The target is toxin CcdB from Sphingomonas: MAQFDVYRTPDGQLILDCQADSLGFLGSRLVVPLMRLEEAPPRRARLNPMFDIEGERYAMVTQFAAALSRGALQTYIADLSAYRFDIIGAFDMMLTGV

The starting antibody Fv, numbered sequentially along each chain: VH: QVQLVQSGAEVKKPGASVKVSCKASGYTDDIYYMHWVRQAPGQGLEWMGRIPWYSDYIKYAPRLQDRVTMTRDTSTSTVYMELSSLRSEDTAVYYCARQPFFIFAMINNEAYWGQGTTVTVSS VL: DVVMTQSPLSLPVTLGQPASISCKSSQSVLDKYGSTWLNWFQQRPGQSPRRLIYKASNRASGVPDRFSGSGSGTDFTLKISRVEAEDVGVYYCMQDLYIPYTFGQGTRLEIK

A model of the two together, with the target as the first chain:
Amino acid sequence: MAQFDVYRTPDGQLILDCQADSLGFLGSRLVVPLMRLEEAPPRRARLNPMFDIEGERYAMVTQFAAALSRGALQTYIADLSAYRFDIIGAFDMMLTGV
Amino acid sequence: QVQLVQSGAEVKKPGASVKVSCKASGYTDDIYYMHWVRQAPGQGLEWMGRIPWYSDYIKYAPRLQDRVTMTRDTSTSTVYMELSSLRSEDTAVYYCARQPFFIFAMINNEAYWGQGTTVTVSS
Amino acid sequence: DVVMTQSPLSLPVTLGQPASISCKSSQSVLDKYGSTWLNWFQQRPGQSPRRLIYKASNRASGVPDRFSGSGSGTDFTLKISRVEAEDVGVYYCMQDLYIPYTFGQGTRLEIK
């Protein structure tokens, strides 16, 4: 389990693991839901970047960031580390408003 | 603390339409999909479709898609299911059921189904 | 459509004894990531359904540990290790991999 890994939940939702690798010893993970673009609320460009995952477009719903236990992340499906700057930028927007 | 409260029972004639409402009370930001499921008397459950809470990208059961319409009114936190060209076999209890974002399901043990709405179609 | 077939349809059980319900799907409900999209629901008399088991073997929140699910591919089982009076109702398996999502016919569990 590494930063920017994507997991599928038991009910088919996608979540993005945003926890820094150096903090992997913690019992919790900072996560954000990913929604199919056509199902997501209207995007604010910097807050809600879009990613391609296996040919489908997903929006990062940064405003729903949450902490989950490590055990909640079971079914790995993708790695979004190539989008690191977009993901960090979304958190910057969430934290600072700019 | 989310509760789903559905509209009251309806009696309809064949060929009419029915519109059932499902109001989410309490804190509703945690809803991912709202599903509709029906149950004919003495019979099993039939999935009718799902609507995302934040968009209109709806998936309907194919055998119903020509007769069912699902809509949402965000100002009242209410979803609607309308079934047209009613037949006697549409007599059933109609349930709405919420599917929360997984991140919120871990902290919330509330009931995920409405109480049901009985629709009776009789000639 | 994926057809879900349950057996038995009627299941009288003595209090404190085990119960077992079978469900077969007409095609595999295993996805390409290795997840099995099989659920079990309970509907007590006069109540709305509630989910007991998801992904074939995982108990939903608040479900007693006397309920367990197993199986893979197309053959699935719900077990109740010791039936209690509150377990009376109808049990449904359901697949949610392929649209339309489909339920089994239901198994009525009764105390004899």

All structures and outcomes here are computational predictions of the binding interface, not measurements.

Heavy-chain Tyr32, in CDR-H1, rests against target Gln13 and Met35. Suppose Tyr32Trp were present. Would the antibody become a poorer binder?

Prediction: Yes, a poorer one. No reliable bound arrangement emerges, so contacts cannot explain the decline. The starting antibody remains the best design so far, the basis for each comparison until another improves on it.

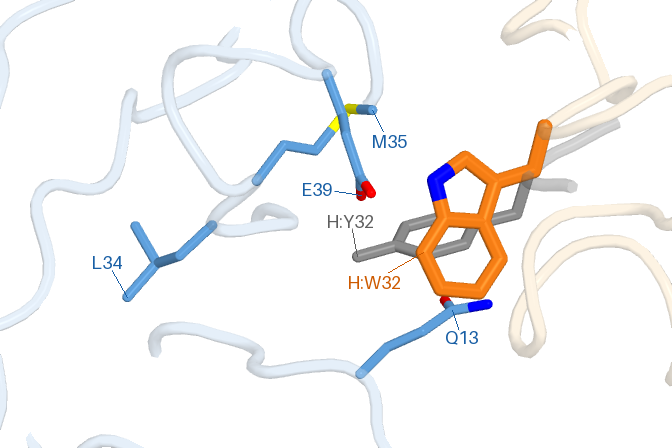
Heavy-chain Tyr32Trp, with the old side chain gray, the new one orange, and target Gln13, Leu34, Met35 and Glu39 blue. The close-ups each come from a single predicted structure, whose polar contacts are dashed; the description keeps to bonds found in a majority of the models.

Heavy-chain Arg50 (CDR-H2) lies near the similarly charged target Arg36. Heavy-chain Phe102 (CDR-H3) touches target Thr9, Pro10 and Leu68, and its backbone hydrogen-bonds to Gln13. Is binding up, down or flat after Arg50Trp with Phe102Tyr?

Prediction: Flat. Trp50 grazes target Glu39, Tyr102 trades target Leu68 for Asp11, and heavy-chain Gln99 loses a hydrogen bond to that aspartate. Relief of charge repulsion may offset the lost bond, but the two effects cannot be separated. Neither replacement is kept.

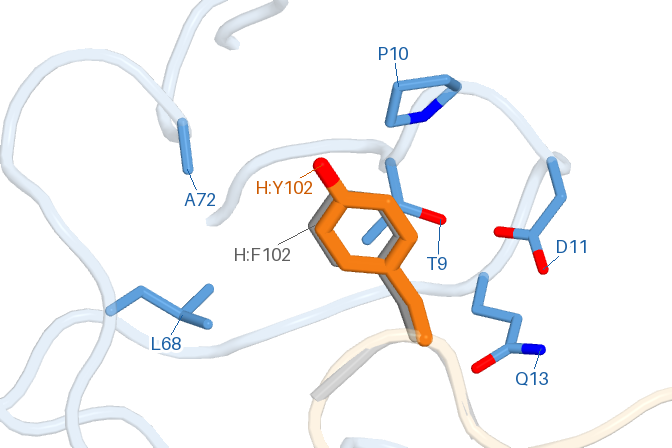
Heavy-chain Phe102Tyr with target Thr9, Pro10, Asp11, Gln13 and Leu68.

Heavy-chain Phe102 thus still lies against target Thr9, Pro10 and Leu68. Would Phe102Gly be preferred over the best design so far?

Prediction: Yes, it is expected to bind better, and Gly102 is carried forward. Its backbone hydrogen-bonds to target Asp11, and the antibody shifts. Heavy-chain Ile31, Tyr54 and Tyr57 gain contacts with target Phe64, Met35 and Arg36, respectively, while heavy-chain Tyr32 loses its packing and Tyr33 its hydrogen bond. Removing the ring probably lets the loop settle into a better fit.

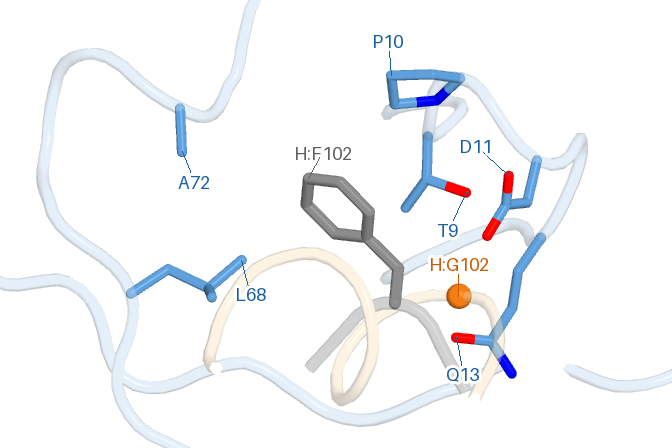
Heavy-chain Phe102Gly with target Thr9, Pro10, Asp11, Gln13 and Leu68.

Heavy-chain Ile103, in CDR-H3, now nestles against target strand residues Ile15, Val31 and Pro33, along with Val32, and its backbone bonds to Gln13. Is Ile103Val beneficial, detrimental or neutral?

Prediction: Neutral. Valine keeps the backbone bond and meets target Leu68 instead, while light-chain Tyr33 gains contact with target Ile77. This nonpolar patch seems to accept either branched hydrocarbon. Ile103 stays.

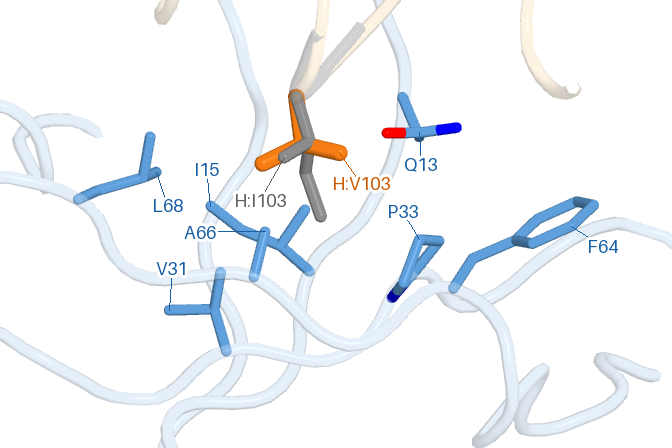
Heavy-chain Ile103Val with target Gln13, Ile15, Val31, Pro33 and Leu68.

Light-chain Ser35, in CDR-L1, hydrogen-bonds to the backbone of target Pro10. Is there reason to worry about binding with Ser35His?

Prediction: No, it seems to leave binding alone. Histidine leans on that proline, perhaps making up in packing for the lost bond. Ser35 stays.

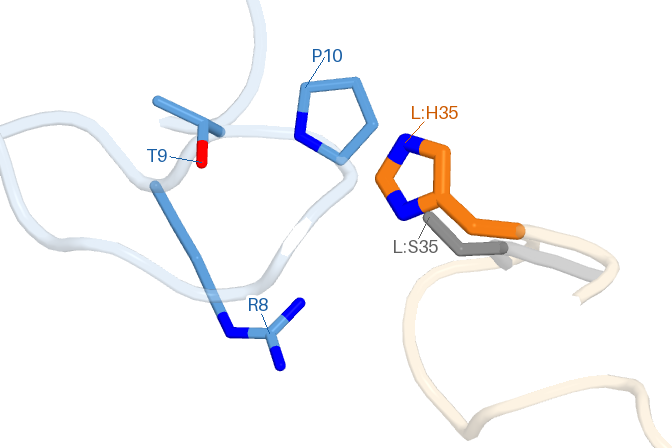
Light-chain Ser35His with target Arg8, Thr9 and Pro10.

Heavy-chain Ile103 still contacts target Ile15, Val31, Val32 and Pro33. Suppose Ile103Asn were present. Would the antibody become a poorer binder?

Prediction: Yes, a far poorer one, so isoleucine remains. The modelled complex is too uncertain to assign contacts. Since the smaller valine is tolerated, the likely problem is placing a polar amide against a nonpolar surface.

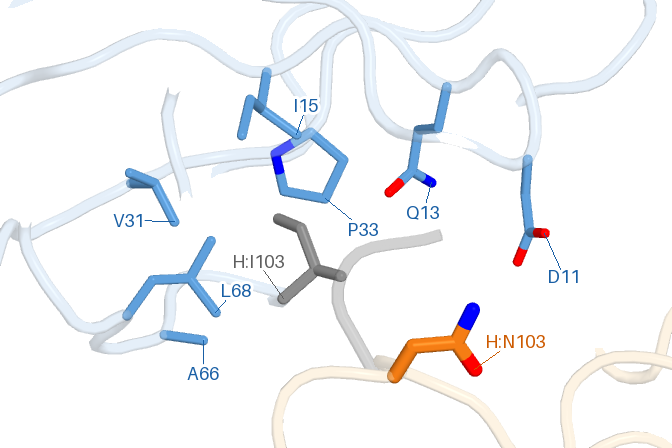
Heavy-chain Ile103Asn laid onto the earlier design's pose, with target Gln13, Ile15, Val31 and Pro33.

Heavy-chain Tyr57, in CDR-H2, hydrogen-bonds to target Arg36 and lies along the helical Glu38 and Glu39. Is binding up, down or flat after Tyr57Val?

Prediction: Down. Valine only brushes target Glu38, and heavy-chain Ser55 loses its bond to the backbone of target Glu39. The side chain appears too short to cover this helix, and Tyr57 is retained.

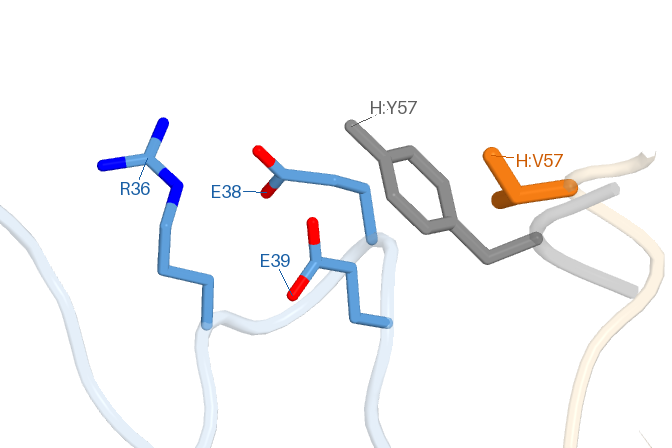
Heavy-chain Tyr57Val with target Arg36, Glu38 and Glu39.

Heavy-chain Ile31 (CDR-H1) touches target Met35 and Phe64, while light-chain Asp31 (CDR-L1) has no consistent partner. Would heavy-chain Ile31Arg with light-chain Asp31Asn be preferred over the best design so far?

Prediction: Yes, modelled binding improves, and both are carried forward. Arg31 keeps only target Phe64, and Asn31 hydrogen-bonds to the backbone of target Pro10. Elsewhere, packing is gained at target Pro10, Gly12 and Leu68 and lost at Val31, and hydrogen bonds to Arg36 and Asp11 disappear. Unlike aspartate, asparagine can donate a hydrogen bond to a backbone carbonyl. That may help, though this design isolates neither replacement.

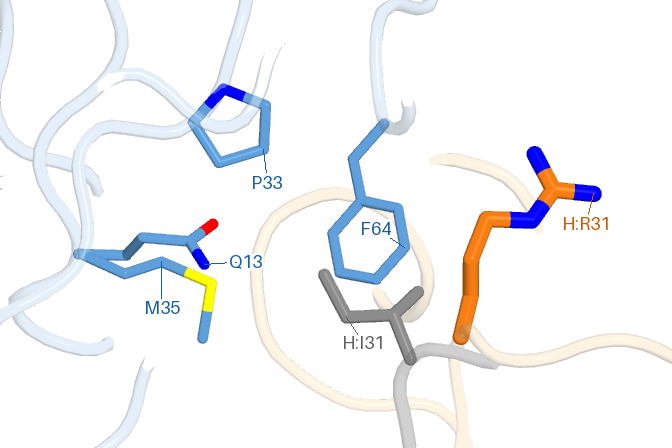
Heavy-chain Ile31Arg with target Gln13, Pro33, Met35 and Phe64.

Heavy-chain Tyr54 (CDR-H2) sits among target Met35, Pro41 and Phe64, and light-chain Ser35 now rests on target Pro10. Is heavy-chain Tyr54Val with light-chain Ser35Val beneficial, detrimental or neutral?

Prediction: Detrimental. Val35 still touches target Pro10, but Val54 no longer reaches target Met35, and heavy-chain Arg31 loses target Phe64. Thinner coverage of this nonpolar patch is a plausible cause, although either replacement could contribute. Both are dropped.

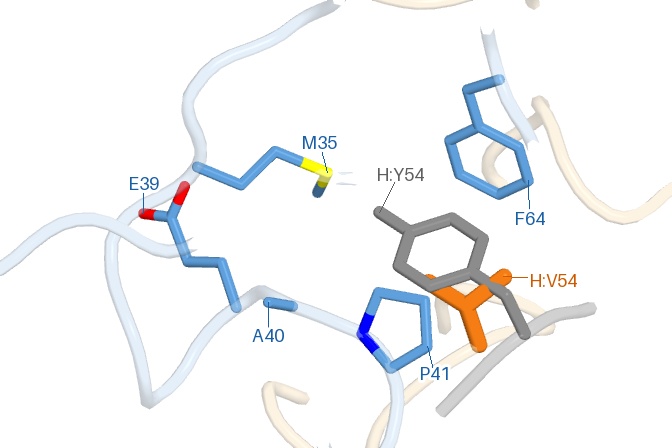
Heavy-chain Tyr54Val with target Met35, Pro41 and Phe64.

Heavy-chain Tyr54 therefore keeps its place against target Met35, Pro41 and Phe64. Is there reason to worry about binding with Tyr54Phe?

Prediction: No, binding is expected to improve, and Phe54 is carried forward. The ring keeps the same partners. Heavy-chain Tyr57 gains a hydrogen bond to target Glu38, while heavy-chain Ile103 loses target Ile15. The ring's nonpolar surroundings probably suit it better without a hydroxyl.

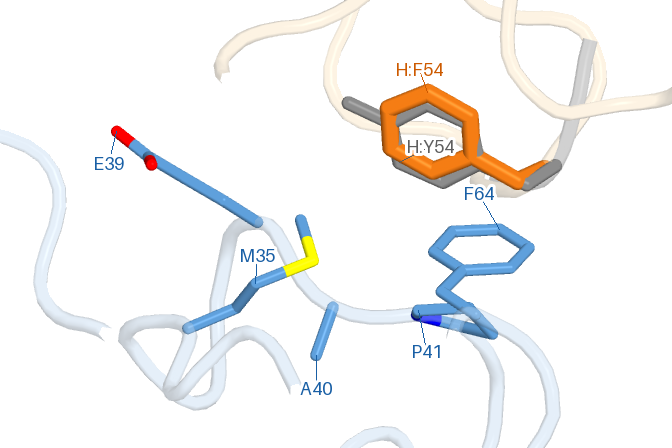
Heavy-chain Tyr54Phe with target Met35, Pro41 and Phe64.

Heavy-chain Tyr57 now covers target Glu38 and Glu39 and hydrogen-bonds to the former. Suppose Tyr57Lys were present. Would the antibody become a poorer binder?

Prediction: Yes, a poorer one. Lysine touches target Glu38 without forming a salt bridge, and heavy-chain Ser55 loses its bond to target Glu39. Even beside acidic residues, a broad ring seems more useful here than a flexible positive side chain. Tyr57 stays.

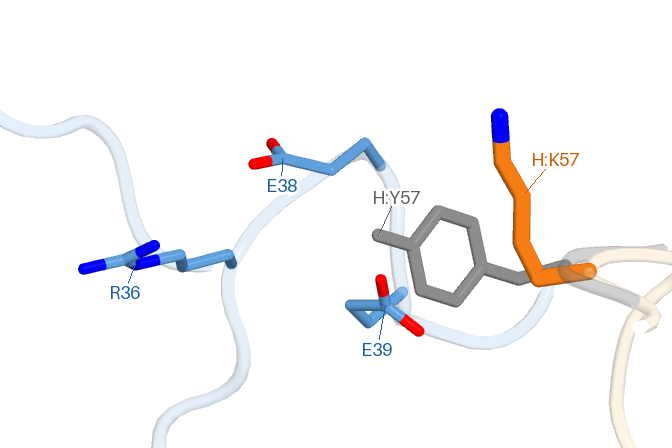
Heavy-chain Tyr57Lys with target Arg36, Glu38 and Glu39.

In the best design so far, light-chain Ser35 touches target Pro10 and hydrogen-bonds to Asp11. Is binding up, down or flat after Ser35Glu?

Prediction: Down. Glutamate keeps the proline contact but loses the bond, and its negative charge probably repels target Asp11. Serine is retained.

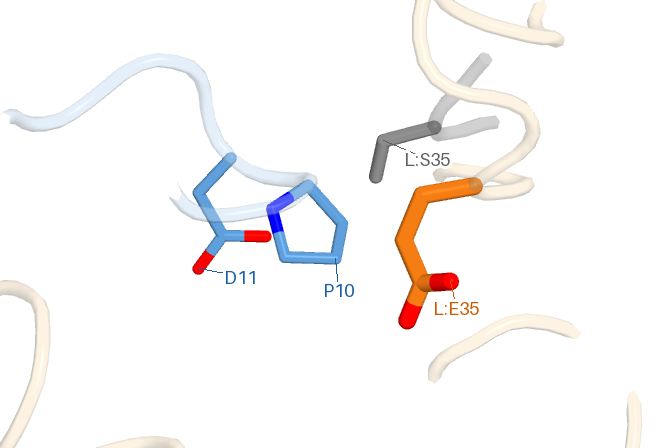
Light-chain Ser35Glu with target Pro10 and Asp11.

Heavy-chain Tyr57 still offers target Glu38 a hydrogen bond while lying across Glu38 and Glu39. Would Tyr57Phe be preferred over the best design so far?

Prediction: No, neither is expected to bind better, so Tyr57 stays. Phenylalanine gives up the bond but still covers both glutamates. Together with the valine and lysine designs, this suggests that the ring matters more than its hydroxyl.

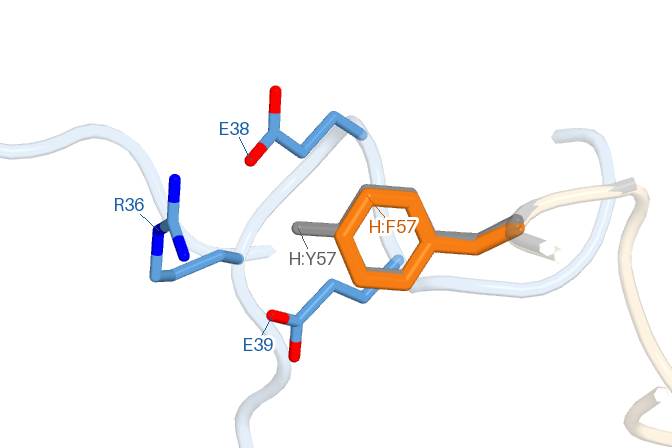
Heavy-chain Tyr57Phe with target Arg36, Glu38 and Glu39.

Heavy-chain Ser55 (CDR-H2) hydrogen-bonds to the backbone of target Glu39, and heavy-chain Gly102 now just skims target Gln13. Is Ser55Ile with Gly102Tyr beneficial, detrimental or neutral?

Prediction: Strongly detrimental, and neither is kept. Tyr102 contacts target Gln13, Pro33, Leu34 and Met35 and bonds to the Leu34 backbone. Ile55, however, only grazes target Glu38 through Ala40, and the hydrogen bonds from heavy-chain positions 55 and 57 vanish. Disruption at the helix may outweigh the added contacts, or tyrosine may strain CDR-H3. The pairing leaves this unresolved.

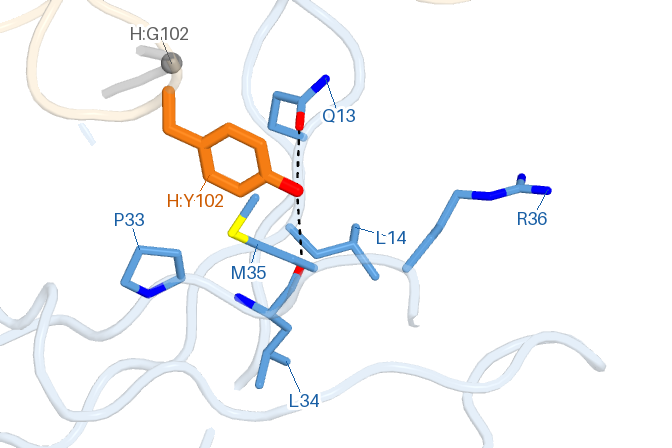
Heavy-chain Gly102Tyr with target Gln13, Pro33, Leu34 and Met35.

Heavy-chain Phe54 fits against target Met35, Pro41 and Phe64. Is there reason to worry about binding with Phe54Glu?

Prediction: Yes, binding is predicted to worsen. Glutamate makes only glancing contact with target Pro41 and Pro42, and heavy-chain Tyr57 loses its bond to target Glu38. A carboxylate is probably a poor match for this hydrophobic patch, so Phe54 remains.

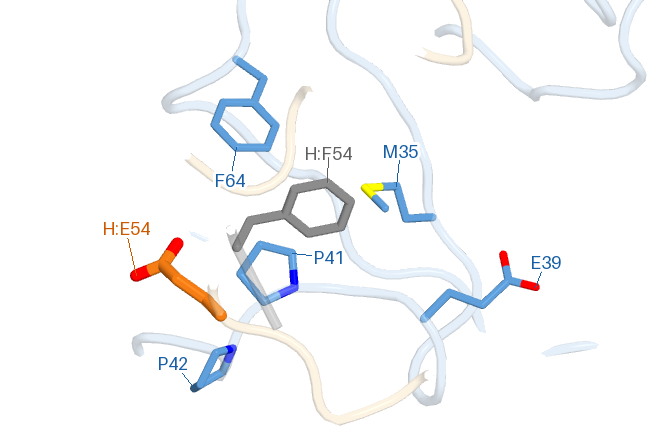
Heavy-chain Phe54Glu with target Met35, Pro41, Pro42 and Phe64.

Light-chain Asn31 hydrogen-bonds to the backbone of target Pro10. Suppose Asn31Val were present. Would the antibody become a poorer binder?

Prediction: Yes, a far poorer one. Valine scarcely reaches the proline, and a new bond from light-chain Ser35 to the same backbone does not compensate. Neither valine nor the earlier aspartate has a side-chain donor, which suggests that one is valuable here. Asn31 stays.

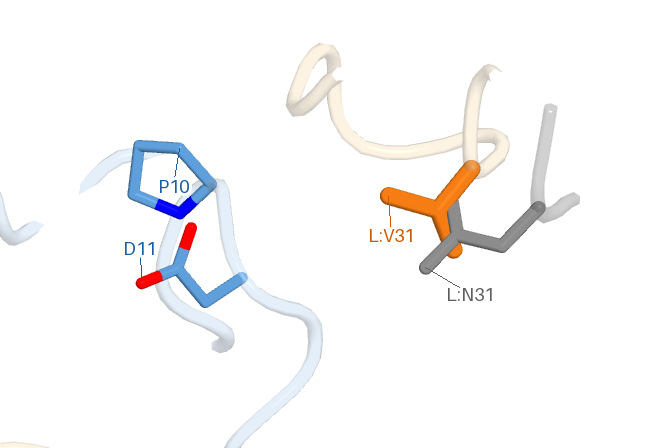
Light-chain Asn31Val with target Pro10 and Asp11.

The best design overall combines heavy-chain Ile31Arg, Tyr54Phe and Phe102Gly with light-chain Asp31Asn. Its interface is modelled with confidence, and it is predicted to bind far better than the starting antibody.

Its sequence: VH: QVQLVQSGAEVKKPGASVKVSCKASGYTDDRYYMHWVRQAPGQGLEWMGRIPWFSDYIKYAPRLQDRVTMTRDTSTSTVYMELSSLRSEDTAVYYCARQPFGIFAMINNEAYWGQGTTVTVSS VL: DVVMTQSPLSLPVTLGQPASISCKSSQSVLNKYGSTWLNWFQQRPGQSPRRLIYKASNRASGVPDRFSGSGSGTDFTLKISRVEAEDVGVYYCMQDLYIPYTFGQGTRLEIK

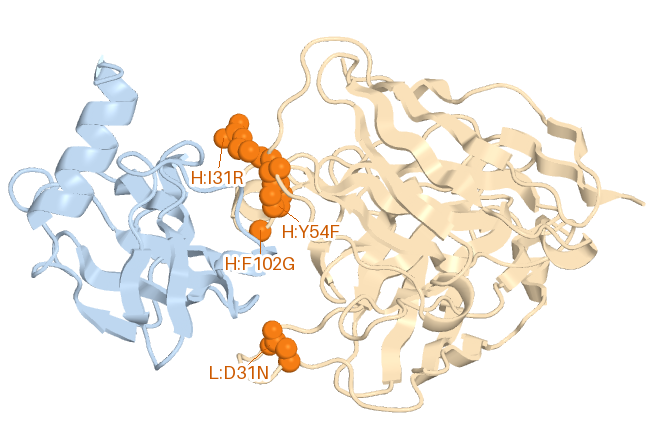
The final complex, with the target pale blue, the antibody pale orange, and side chains that differ from the start as orange spheres.

Against this target, the predictions favor two aromatic rings in the heavy chain's CDR-H2: Phe54 on target Met35, Pro41 and Phe64, and tyrosine or phenylalanine at 57 across target Glu38 and Glu39. Between them, heavy-chain Ser55 bonds to the helix backbone, and heavy-chain Arg31 also touches target Phe64, though neither is tested alone. In CDR-H3, they favor glycine at 102 and isoleucine or valine at 103, facing the target's nonpolar strands.

In the light chain, they favor polar partners for the loop around target Pro10 and Asp11. Asn31 bonds to its backbone, Ser35 bonds to the aspartate, and Lys55 forms a salt bridge with it.

The predictions argue against tryptophan at heavy-chain 32, an acid at 54, loss of the ring at 57, a bulky ring at 102 and a polar amide at 103. In the light chain, they argue against losing the hydrogen-bond donor at 31 or placing a negative charge at 35, beside target Asp11.